Side-chain choices for a nanobody against the Nocardia head-to-tail stopper

A tryptophan on a loop, next to a proline, is the most distinctive residue of this site on the head-to-tail stopper from Nocardia. The binder is a nanobody. Every structure and change in binding described here is predicted by computation, not measured.

Target sequence: MSVAVTRHRGGGFDDDGNPVPWVDTPLTAKTVAPGANPGNVDRGRNGQRVEKSVYFEPAVDLTGADELTIDNERYVIAVEQWPSPWSSRTATVALCSRGEG

Starting nanobody: QVQLQESGGGLVQPGGSLRLSCAASGFISPASELSWVRQAPGEGREWVSSILPIFGLTYYADSVKGRFTIARDNVKNTLYLLMDSLKSDDTAVYYCARYDRASRELSWGQGTQVTVSS

Modelled complex:
């Protein structure tokens, strides 16, 4: 049920023009599903096709600037937060796409 | 729109079992939390159990854990609550609820009465 993923945070350059190194952090996803949510195909970053949806319960620290590795494949992500109405529980959902394009 | 209709309530003796059903019409999104919520006479509504459909993740209030089981039939678009070892304190109107956690929309059924009495 649980799936190991790696969060990659960093990249780009700081104000002095120096590259910001990527930092890798292990995360455990509750589940990974192929594609987007049913009925919402191709709803990734900038409308890119979503190849996988990664679900975290409880929520984790992720932003749209992070990237994930799942099964040795690296993805760019769009991030949603899904709060429960009955408790403080929130799920984090990463909509994973290839970054080509 | 999502419309919800409960059924399966009735009169049962303590220690008995009952299965509630909630037929849904309309689209249940992956962001949905499907829930059973009950209201005893003279009391506020009490959350009982939830399922997150895309993952099959289930949650229970402490008062029912180990006795109640929530389940969903995705093909029939039907939510179930299997209630075992029923107690008088379980007497309530049981409501089916659907909350879309992305859009924050909440829908309720009309409720079904469960009465546990010797």
């Amino acid at each position: 049920m649980s799936v190991a993923v790696t969060r990659h945070r960093g990249g780009g350059f700081d104000d002095d023009g120096n590259p910001v190194p990527w930092v890798d952090t292990p995360l455990t996803a509750k589940t990974v599903a192929p594609g987007a949510n049913p009925g919402n195909v191709d709803r990734g970053r900038n409308g890119q096709r979503v190849e996988k949806s990664v679900y975290f319960e409880p929520a984790v620290d992720l932003t749209g600037a992070d990237e994930l590795t799942i099964d040795n494949e690296r993805y760019v992500i769009a991030v949603e937060q899904w709060p429960s109405p009955w408790s403080s529980r929130t799920a984090t959902v990463a909509l994973c796409s290839r970054g080509e394009g | 729109q999502v419309q919800l209709q409960e059924s399966g309530g009735g009169l049962v003796q303590p220690g008995g079992s009952l299965r509630l059903s909630c037929a849904a019409s309309g689209f249940i999104s992956p962001a949905s939390e499907l829930s059973w919520v009950r209201q005893a006479p003279g009391e506020g509504r009490e959350w009982v159990s939830s399922i997150l459909p895309i993952f099959g993740l289930t949650y229970y209030a402490d008062s029912v854990k180990g006795r109640f089981t929530i389940a969903r039939d995705n093909v029939k678009n039907t939510l179930y609550l299997l209630m075992d070892s029923l107690k008088s304190d379980d007497t309530a109107v049981y409501y089916c609820a659907r909350y879309d956690r992305a859009s924050r929309e909440l829908s309720w059924g009309q409720g079904t009465q469960v009465t546990v009495s010797s």

Numbering runs sequentially along each chain, with no antibody scheme. At the start, the target's Trp86 lies against binder residues Glu33, Ser35, Val37, Trp47, Leu106 and Trp108. CDR2 reaches the target strands around Thr31 and Tyr55, while CDR3 runs along Trp82, Pro83 and Pro85. Each mutant is made from the best design so far, the template, and compared with it.

After serine goes in place of Glu33 in CDR1, the predicted affinity for the target is far lower. The glutamate hydrogen-bonds to the target's Ser84, rests against Trp86 and forms a salt bridge with Arg89. Serine is short and neutral, so it probably cannot replace those links, and the mutant has no reliable docked position.

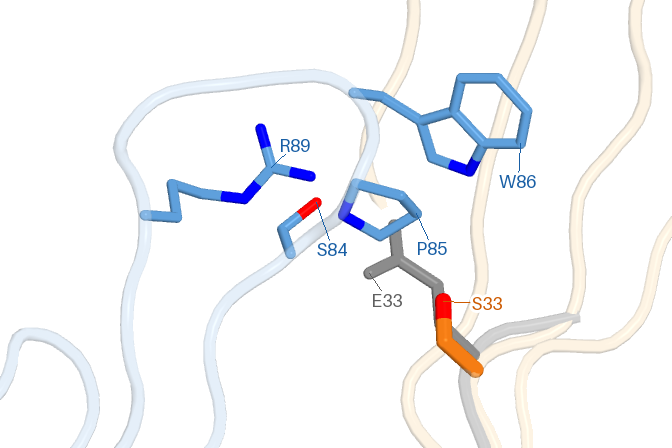
Serine (orange) in place of Glu33 (gray), overlaid on the template's pose, with target residues Ser84, Trp86 and Arg89 in blue. These views use one predicted model apiece and draw its polar contacts as dashes; the text counts only contacts that most of the models share.

Glutamine in place of Leu106 in CDR3 is predicted to be favorable. The leucine touches the target's Trp86, whereas glutamine holds no lasting contact. Elsewhere, binder Leu52 gains target Tyr55 and binder Phe55 gains Ser53, while in CDR1 Pro30 trades Pro38 for Asn40 and Glu33 loses its bond to Ser84. The benefit may come from CDR2 settling onto the strands. This mutant becomes the template.

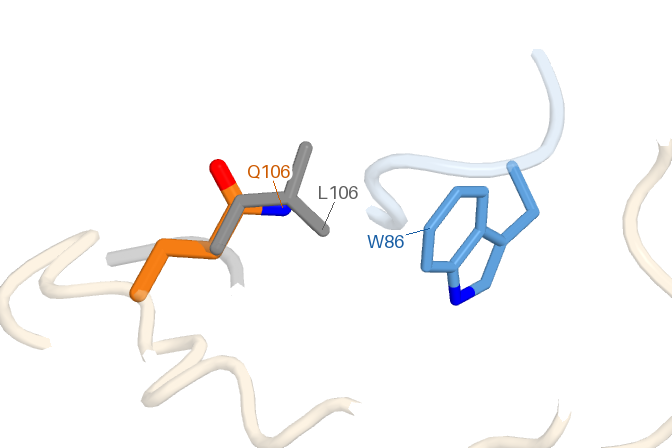
Glutamine in place of Leu106, with the target's Trp86.

The outcome of glycine in place of Tyr99 in CDR3 is a predicted loss of binding. The tyrosine lies against the target's Pro85, and glycine only grazes Pro85 and Trp86. Binder Glu33 and Ala97 pick up contacts with that loop, but these apparently do not make up for the missing side chain.

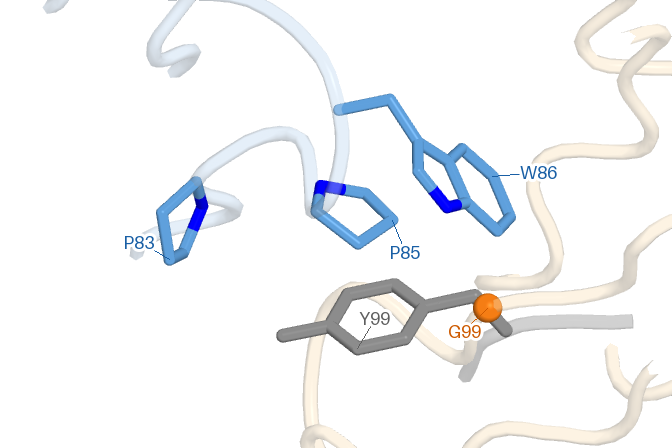
Glycine in place of Tyr99, near the target's Pro83, Pro85 and Trp86.

With valine in place of Leu57 in CDR2, the computed affinity is about the same. Leucine meets the target's Lys30, Thr31 and Tyr55, and the shorter valine keeps Lys30 and Tyr55. The reach to Thr31 seems to matter little, and the template keeps its leucine.

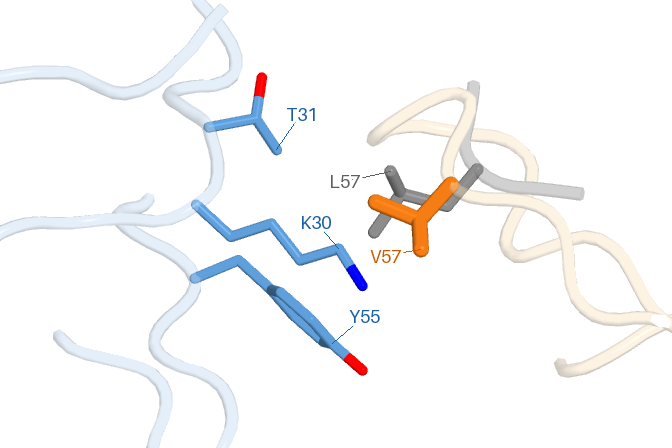
Valine in place of Leu57, with the target's Lys30, Thr31 and Tyr55.

Serine in place of Ala102 in CDR3 has essentially no effect on modelled binding. The alanine just brushes the target's Arg43, Glu80 and Trp82, and serine adds a hydrogen bond to Glu80. At the rim of an interface, such a bond may merely replace one with water. The edit is not kept.

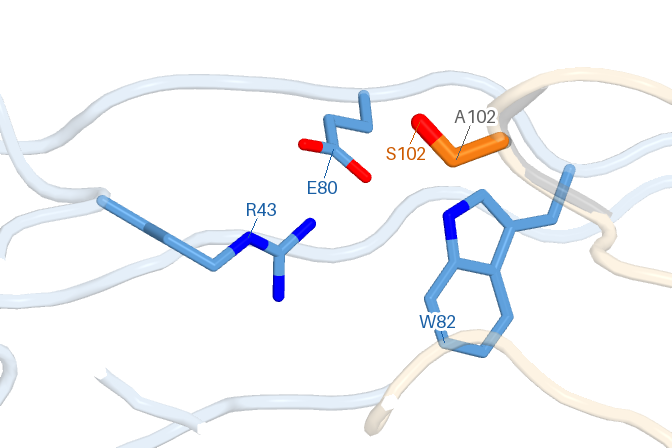
Serine in place of Ala102, near the target's Arg43, Glu80 and Trp82.

The outcome of proline in place of Ala31 in CDR1 is no real change in predicted binding. Both residues sit against the target's Trp82, so either small nonpolar side chain appears to serve. Alanine stays.

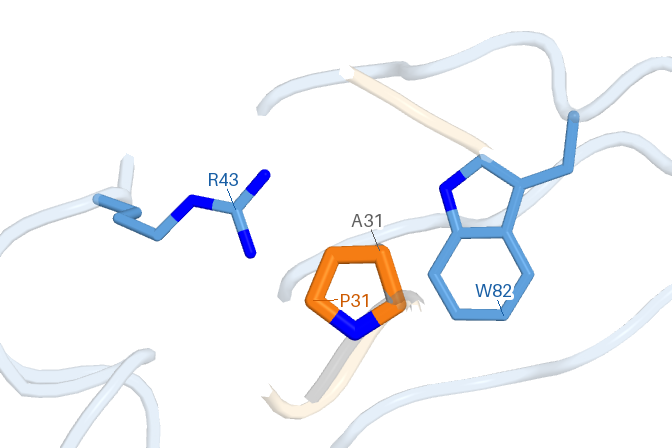
Proline in place of Ala31, with the target's Arg43 and Trp82.

After arginine goes in place of Glu33, the expected affinity is far lower. In this template the glutamate only skims the target's Ser84, Pro85 and Trp86, which hardly explains so large a drop. The mutant cannot be placed with confidence, perhaps because a long, positive side chain fits poorly near the target's Arg89.

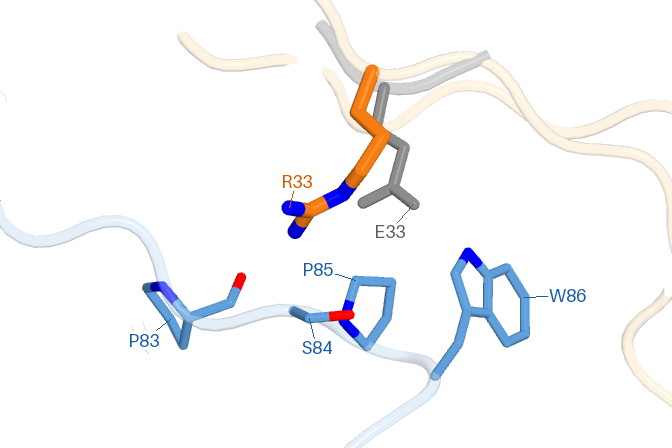
Arginine in place of Glu33, overlaid on the template's pose beside the target's Ser84, Pro85 and Trp86.

Leucine in place of Ile54 in CDR2 comes out as favorable in the prediction. Isoleucine touches the target's Asn37, and leucine reaches Ala33 as well. Binder Leu52 also gains the target's Trp82, and binder Phe55 gains Val54 and Val93. Moving the side-chain branch away from the backbone plausibly lets the loop fit the strands more closely. The edit joins the template.

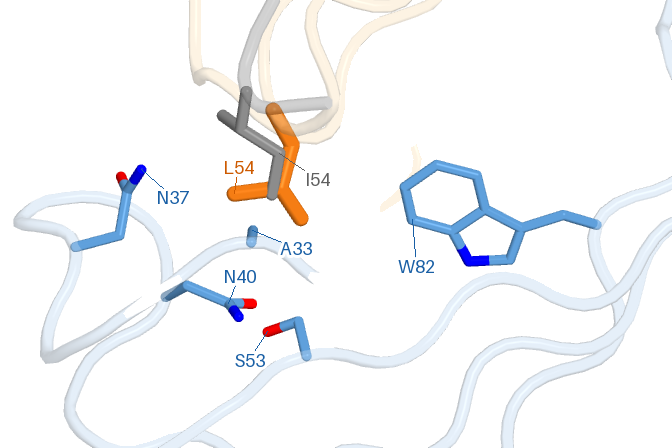
Leucine in place of Ile54, with the target's Ala33, Asn37 and Trp82.

The outcome of serine in place of Glu33, now on the updated template, is a large predicted loss of binding. Here the glutamate has its hydrogen bond to the target's Ser84 and its salt bridge to Arg89. Serine again leaves no trustworthy pose, suggesting that better CDR2 packing cannot stand in for these polar links.

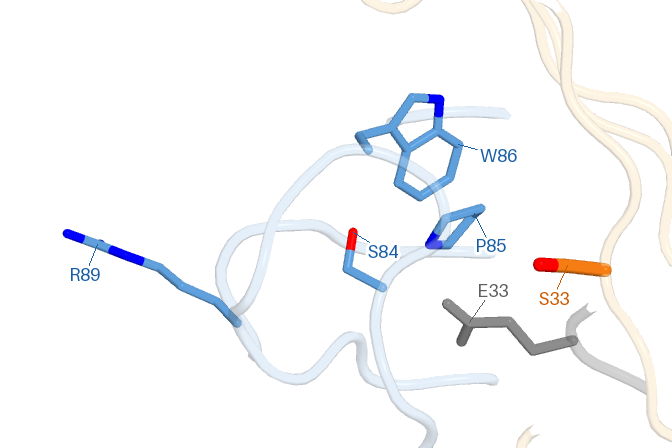
Serine in place of Glu33, with the target's Ser84, Pro85, Trp86 and Arg89.

Valine in place of Phe55 in CDR2 is predicted to be strongly unfavorable. The phenyl ring covers a broad target patch made of Thr31, Ala33, Ser53, Val54, Tyr55, Trp82 and Val93. Valine keeps only Thr31 and Tyr55. It is probably too small for this surface, even though binder Leu54 now reaches Trp82.

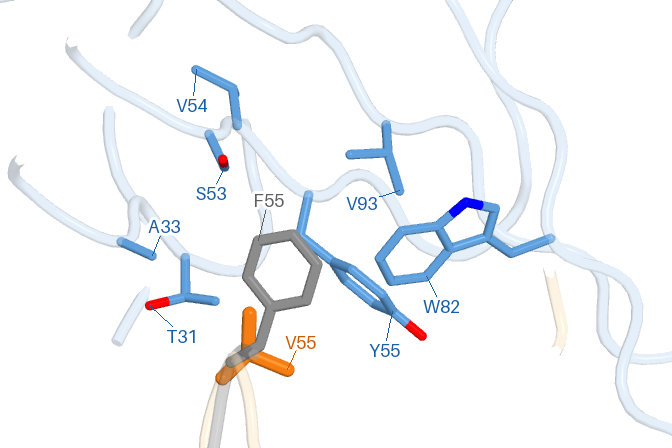
Valine in place of Phe55, facing the target's Thr31, Tyr55, Trp82 and Val93.

The outcome of isoleucine in place of Tyr99 is a large loss of computed binding. Both side chains touch the target's Pro85 and Trp86, so the local contacts do not explain it. Farther off, binder Pro30, Leu52 and Leu54 lose target Gly39, Trp82 and Ala33, respectively. A branch close to the backbone may disturb how the nanobody sits.

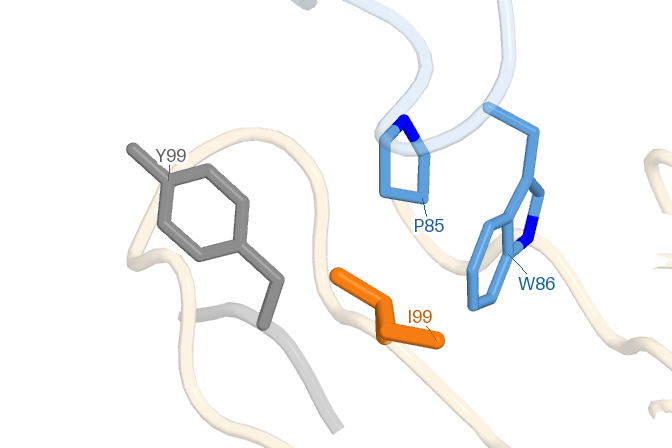
Isoleucine in place of Tyr99, beside the target's Pro85 and Trp86.

With leucine in place of Phe55, the predicted affinity is lower. Leucine keeps the target's Tyr55 but exchanges the rest of the ring's patch for Lys30 and Glu57, and the nanobody shifts. Binder Arg101 gains a salt bridge to Glu57, while binder Leu52 comes off Tyr55 and Trp82. Hydrophobicity alone seems insufficient without the flat ring.

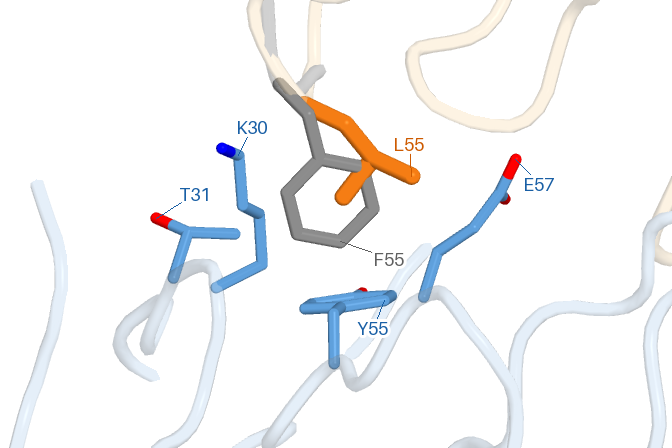
Leucine in place of Phe55, with the template overlaid on the new pose near the target's Lys30, Tyr55 and Glu57.

Asparagine in place of Ala97, at the base of CDR3, is modelled as unfavorable. Either residue contacts the target's Trp86, but asparagine brings a larger, polar group to the indole, which may be costly to bury. CDR2 also rearranges, with binder Leu52 losing the target's Tyr55 and Trp82.

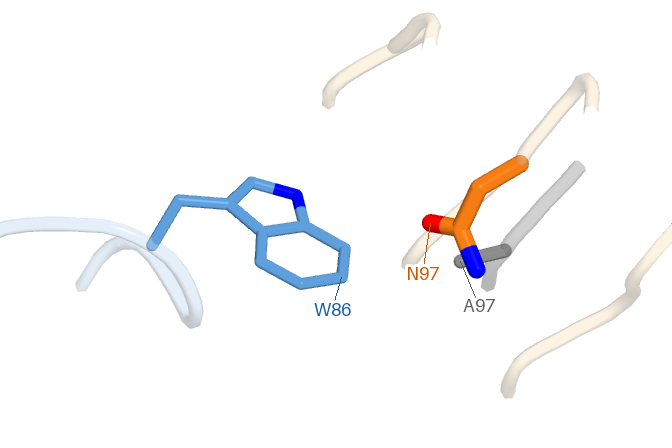
Asparagine in place of Ala97, next to the target's Trp86.

The outcome of tyrosine in place of Phe55 is a predicted loss of binding. The ring keeps much of its patch and adds a hydrogen bond to the target's Ser53, but no longer touches Val54 or Val93. Binder Pro30, Ala31 and Leu57 lose contacts too. The hydroxyl probably stops the ring from seating against those valines.

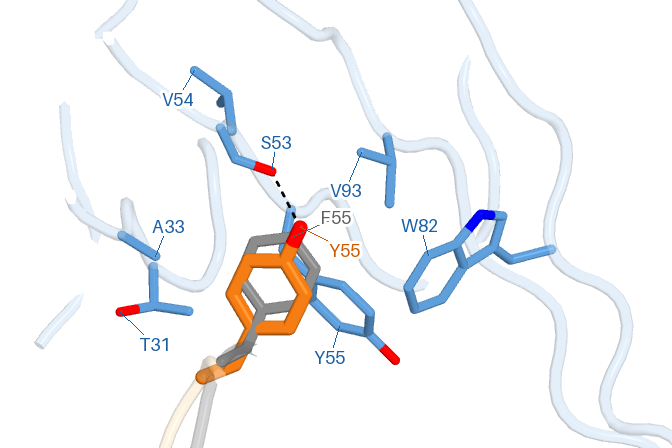
Tyrosine in place of Phe55, with the target's Ser53, Val54, Tyr55 and Val93.

After asparagine goes in place of Leu52 in CDR2, the computed affinity is far lower. Leucine lies against the target's Tyr55 and Trp82, aromatic surfaces that suit a hydrocarbon side chain. Asparagine is similar in size, so its polarity is the likely problem, although the mutant gives no dependable complex to inspect.

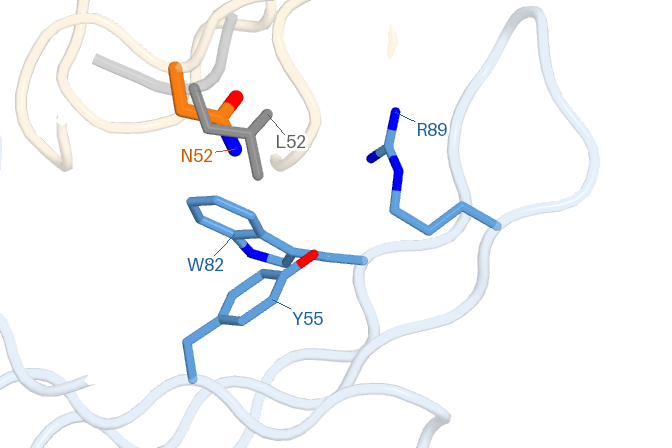
Asparagine in place of Leu52, overlaid on the template's pose with the target's Tyr55, Trp82 and Arg89.

Glutamate in place of Tyr59 in CDR2 is strongly unfavorable in the prediction. The tyrosine hydrogen-bonds to the target's Tyr55 and Glu57 and leans on Glu57 and Arg89. Glutamate swaps all this for a salt bridge to Arg89, and binder Pro30, Leu52 and Phe55 lose some packing. The charge pair seems a poor trade, and the target's Glu57 may repel the new acid.

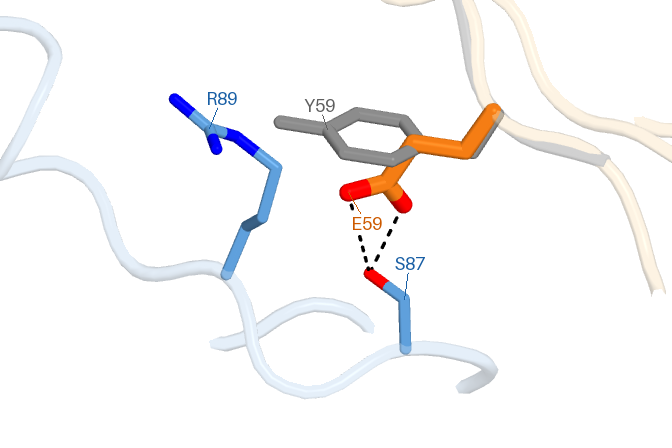
Glutamate in place of Tyr59, with the template overlaid on the new pose near the target's Ser87 and Arg89.

The outcome of phenylalanine in place of Arg101 in CDR3 is a predicted gain in binding. Arginine touches the target's Trp82 and hydrogen-bonds to the backbone of Pro83, but sits close to the like-charged Arg89. Phenylalanine rests against both Trp82 and Pro83. Aromatic packing and relief from repulsion likely outweigh the lost bond, and the edit is carried forward.

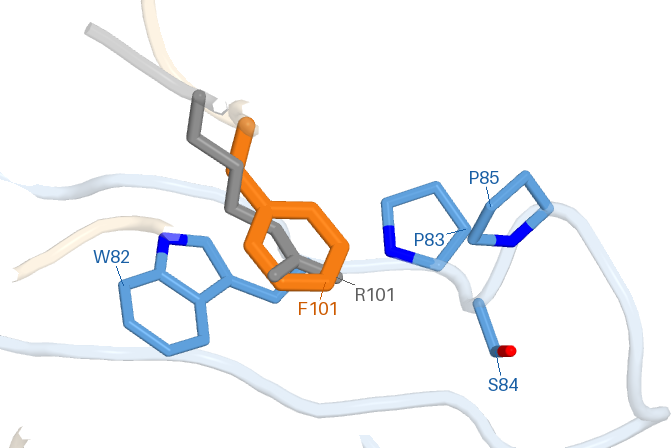
Phenylalanine in place of Arg101, beside the target's Trp82 and Pro83.

With tyrosine in place of Glu33, the expected affinity is far lower. Tyrosine still hydrogen-bonds to the target's Ser84 and lies along Pro85 and Trp86, but the salt bridge to Arg89 is gone. Taken with the serine and arginine mutants, this points to the negative charge as the important feature, though size may also count.

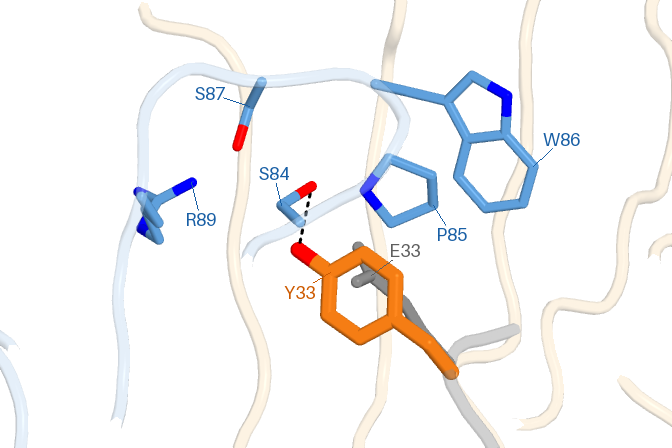
Tyrosine in place of Glu33, with the target's Ser84, Pro85, Trp86 and Arg89.

Methionine in place of Tyr99 has no appreciable effect on predicted binding. It covers the target's Pro85 and Trp86 as tyrosine does, and binder Phe101 gains Pro85. Given the glycine and isoleucine results, this position seems to need bulk without a branch near the backbone, and a ring is optional. The template keeps tyrosine.

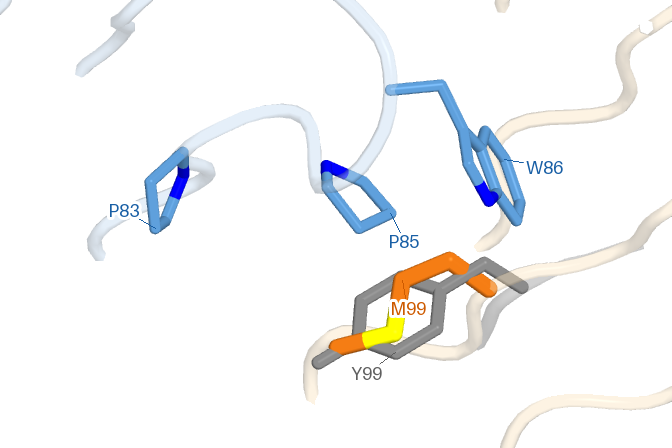
Methionine in place of Tyr99, near the target's Pro83, Pro85 and Trp86.

The best design of the series has leucine in place of Ile54, phenylalanine in place of Arg101 and glutamine in place of Leu106. It is predicted to bind far better than the start, with a confidently modelled interface.

Final nanobody: QVQLQESGGGLVQPGGSLRLSCAASGFISPASELSWVRQAPGEGREWVSSILPLFGLTYYADSVKGRFTIARDNVKNTLYLLMDSLKSDDTAVYYCARYDFASREQSWGQGTQVTVSS

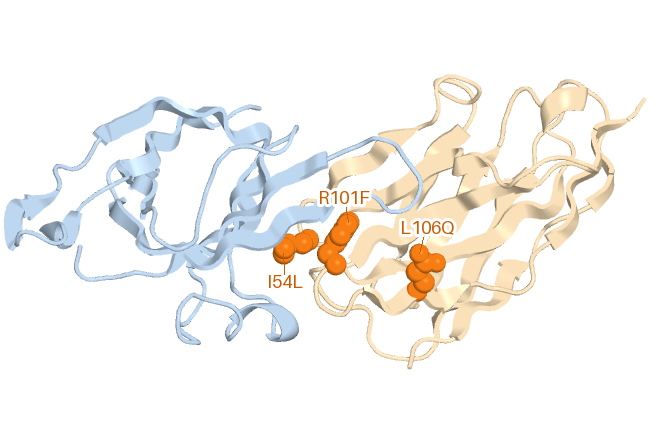
The whole final complex, with the target pale blue, the binder pale orange and its edited side chains Leu54, Phe101 and Gln106 as orange spheres.

For this target, the predictions favor a binder that holds both the Trp86 loop and the neighboring strands. At the loop, that means glutamate at binder position 33 to pair with the target's Ser84 and Arg89, a small alanine at 97, and tyrosine or methionine at 99. The binder's Ser35, Val37, Trp47 and Trp108 also surround Trp86, though no mutant tests them. At 106, glutamine is preferred to leucine despite making no steady contact.

Over the strands, the predictions favor leucine at binder positions 52 and 54, phenylalanine at 55 and 101, and a hydrogen-bonding tyrosine at 59. Positions 31, 57 and 102 tolerate the modest edits tried. What they argue against is removing the acid at 33, putting asparagine at 52 or 97, shrinking or hydroxylating the side chain at 55, making 59 acidic, and using glycine or isoleucine at 99. A new hydrogen bond or salt bridge does not appear to pay here when it costs close packing.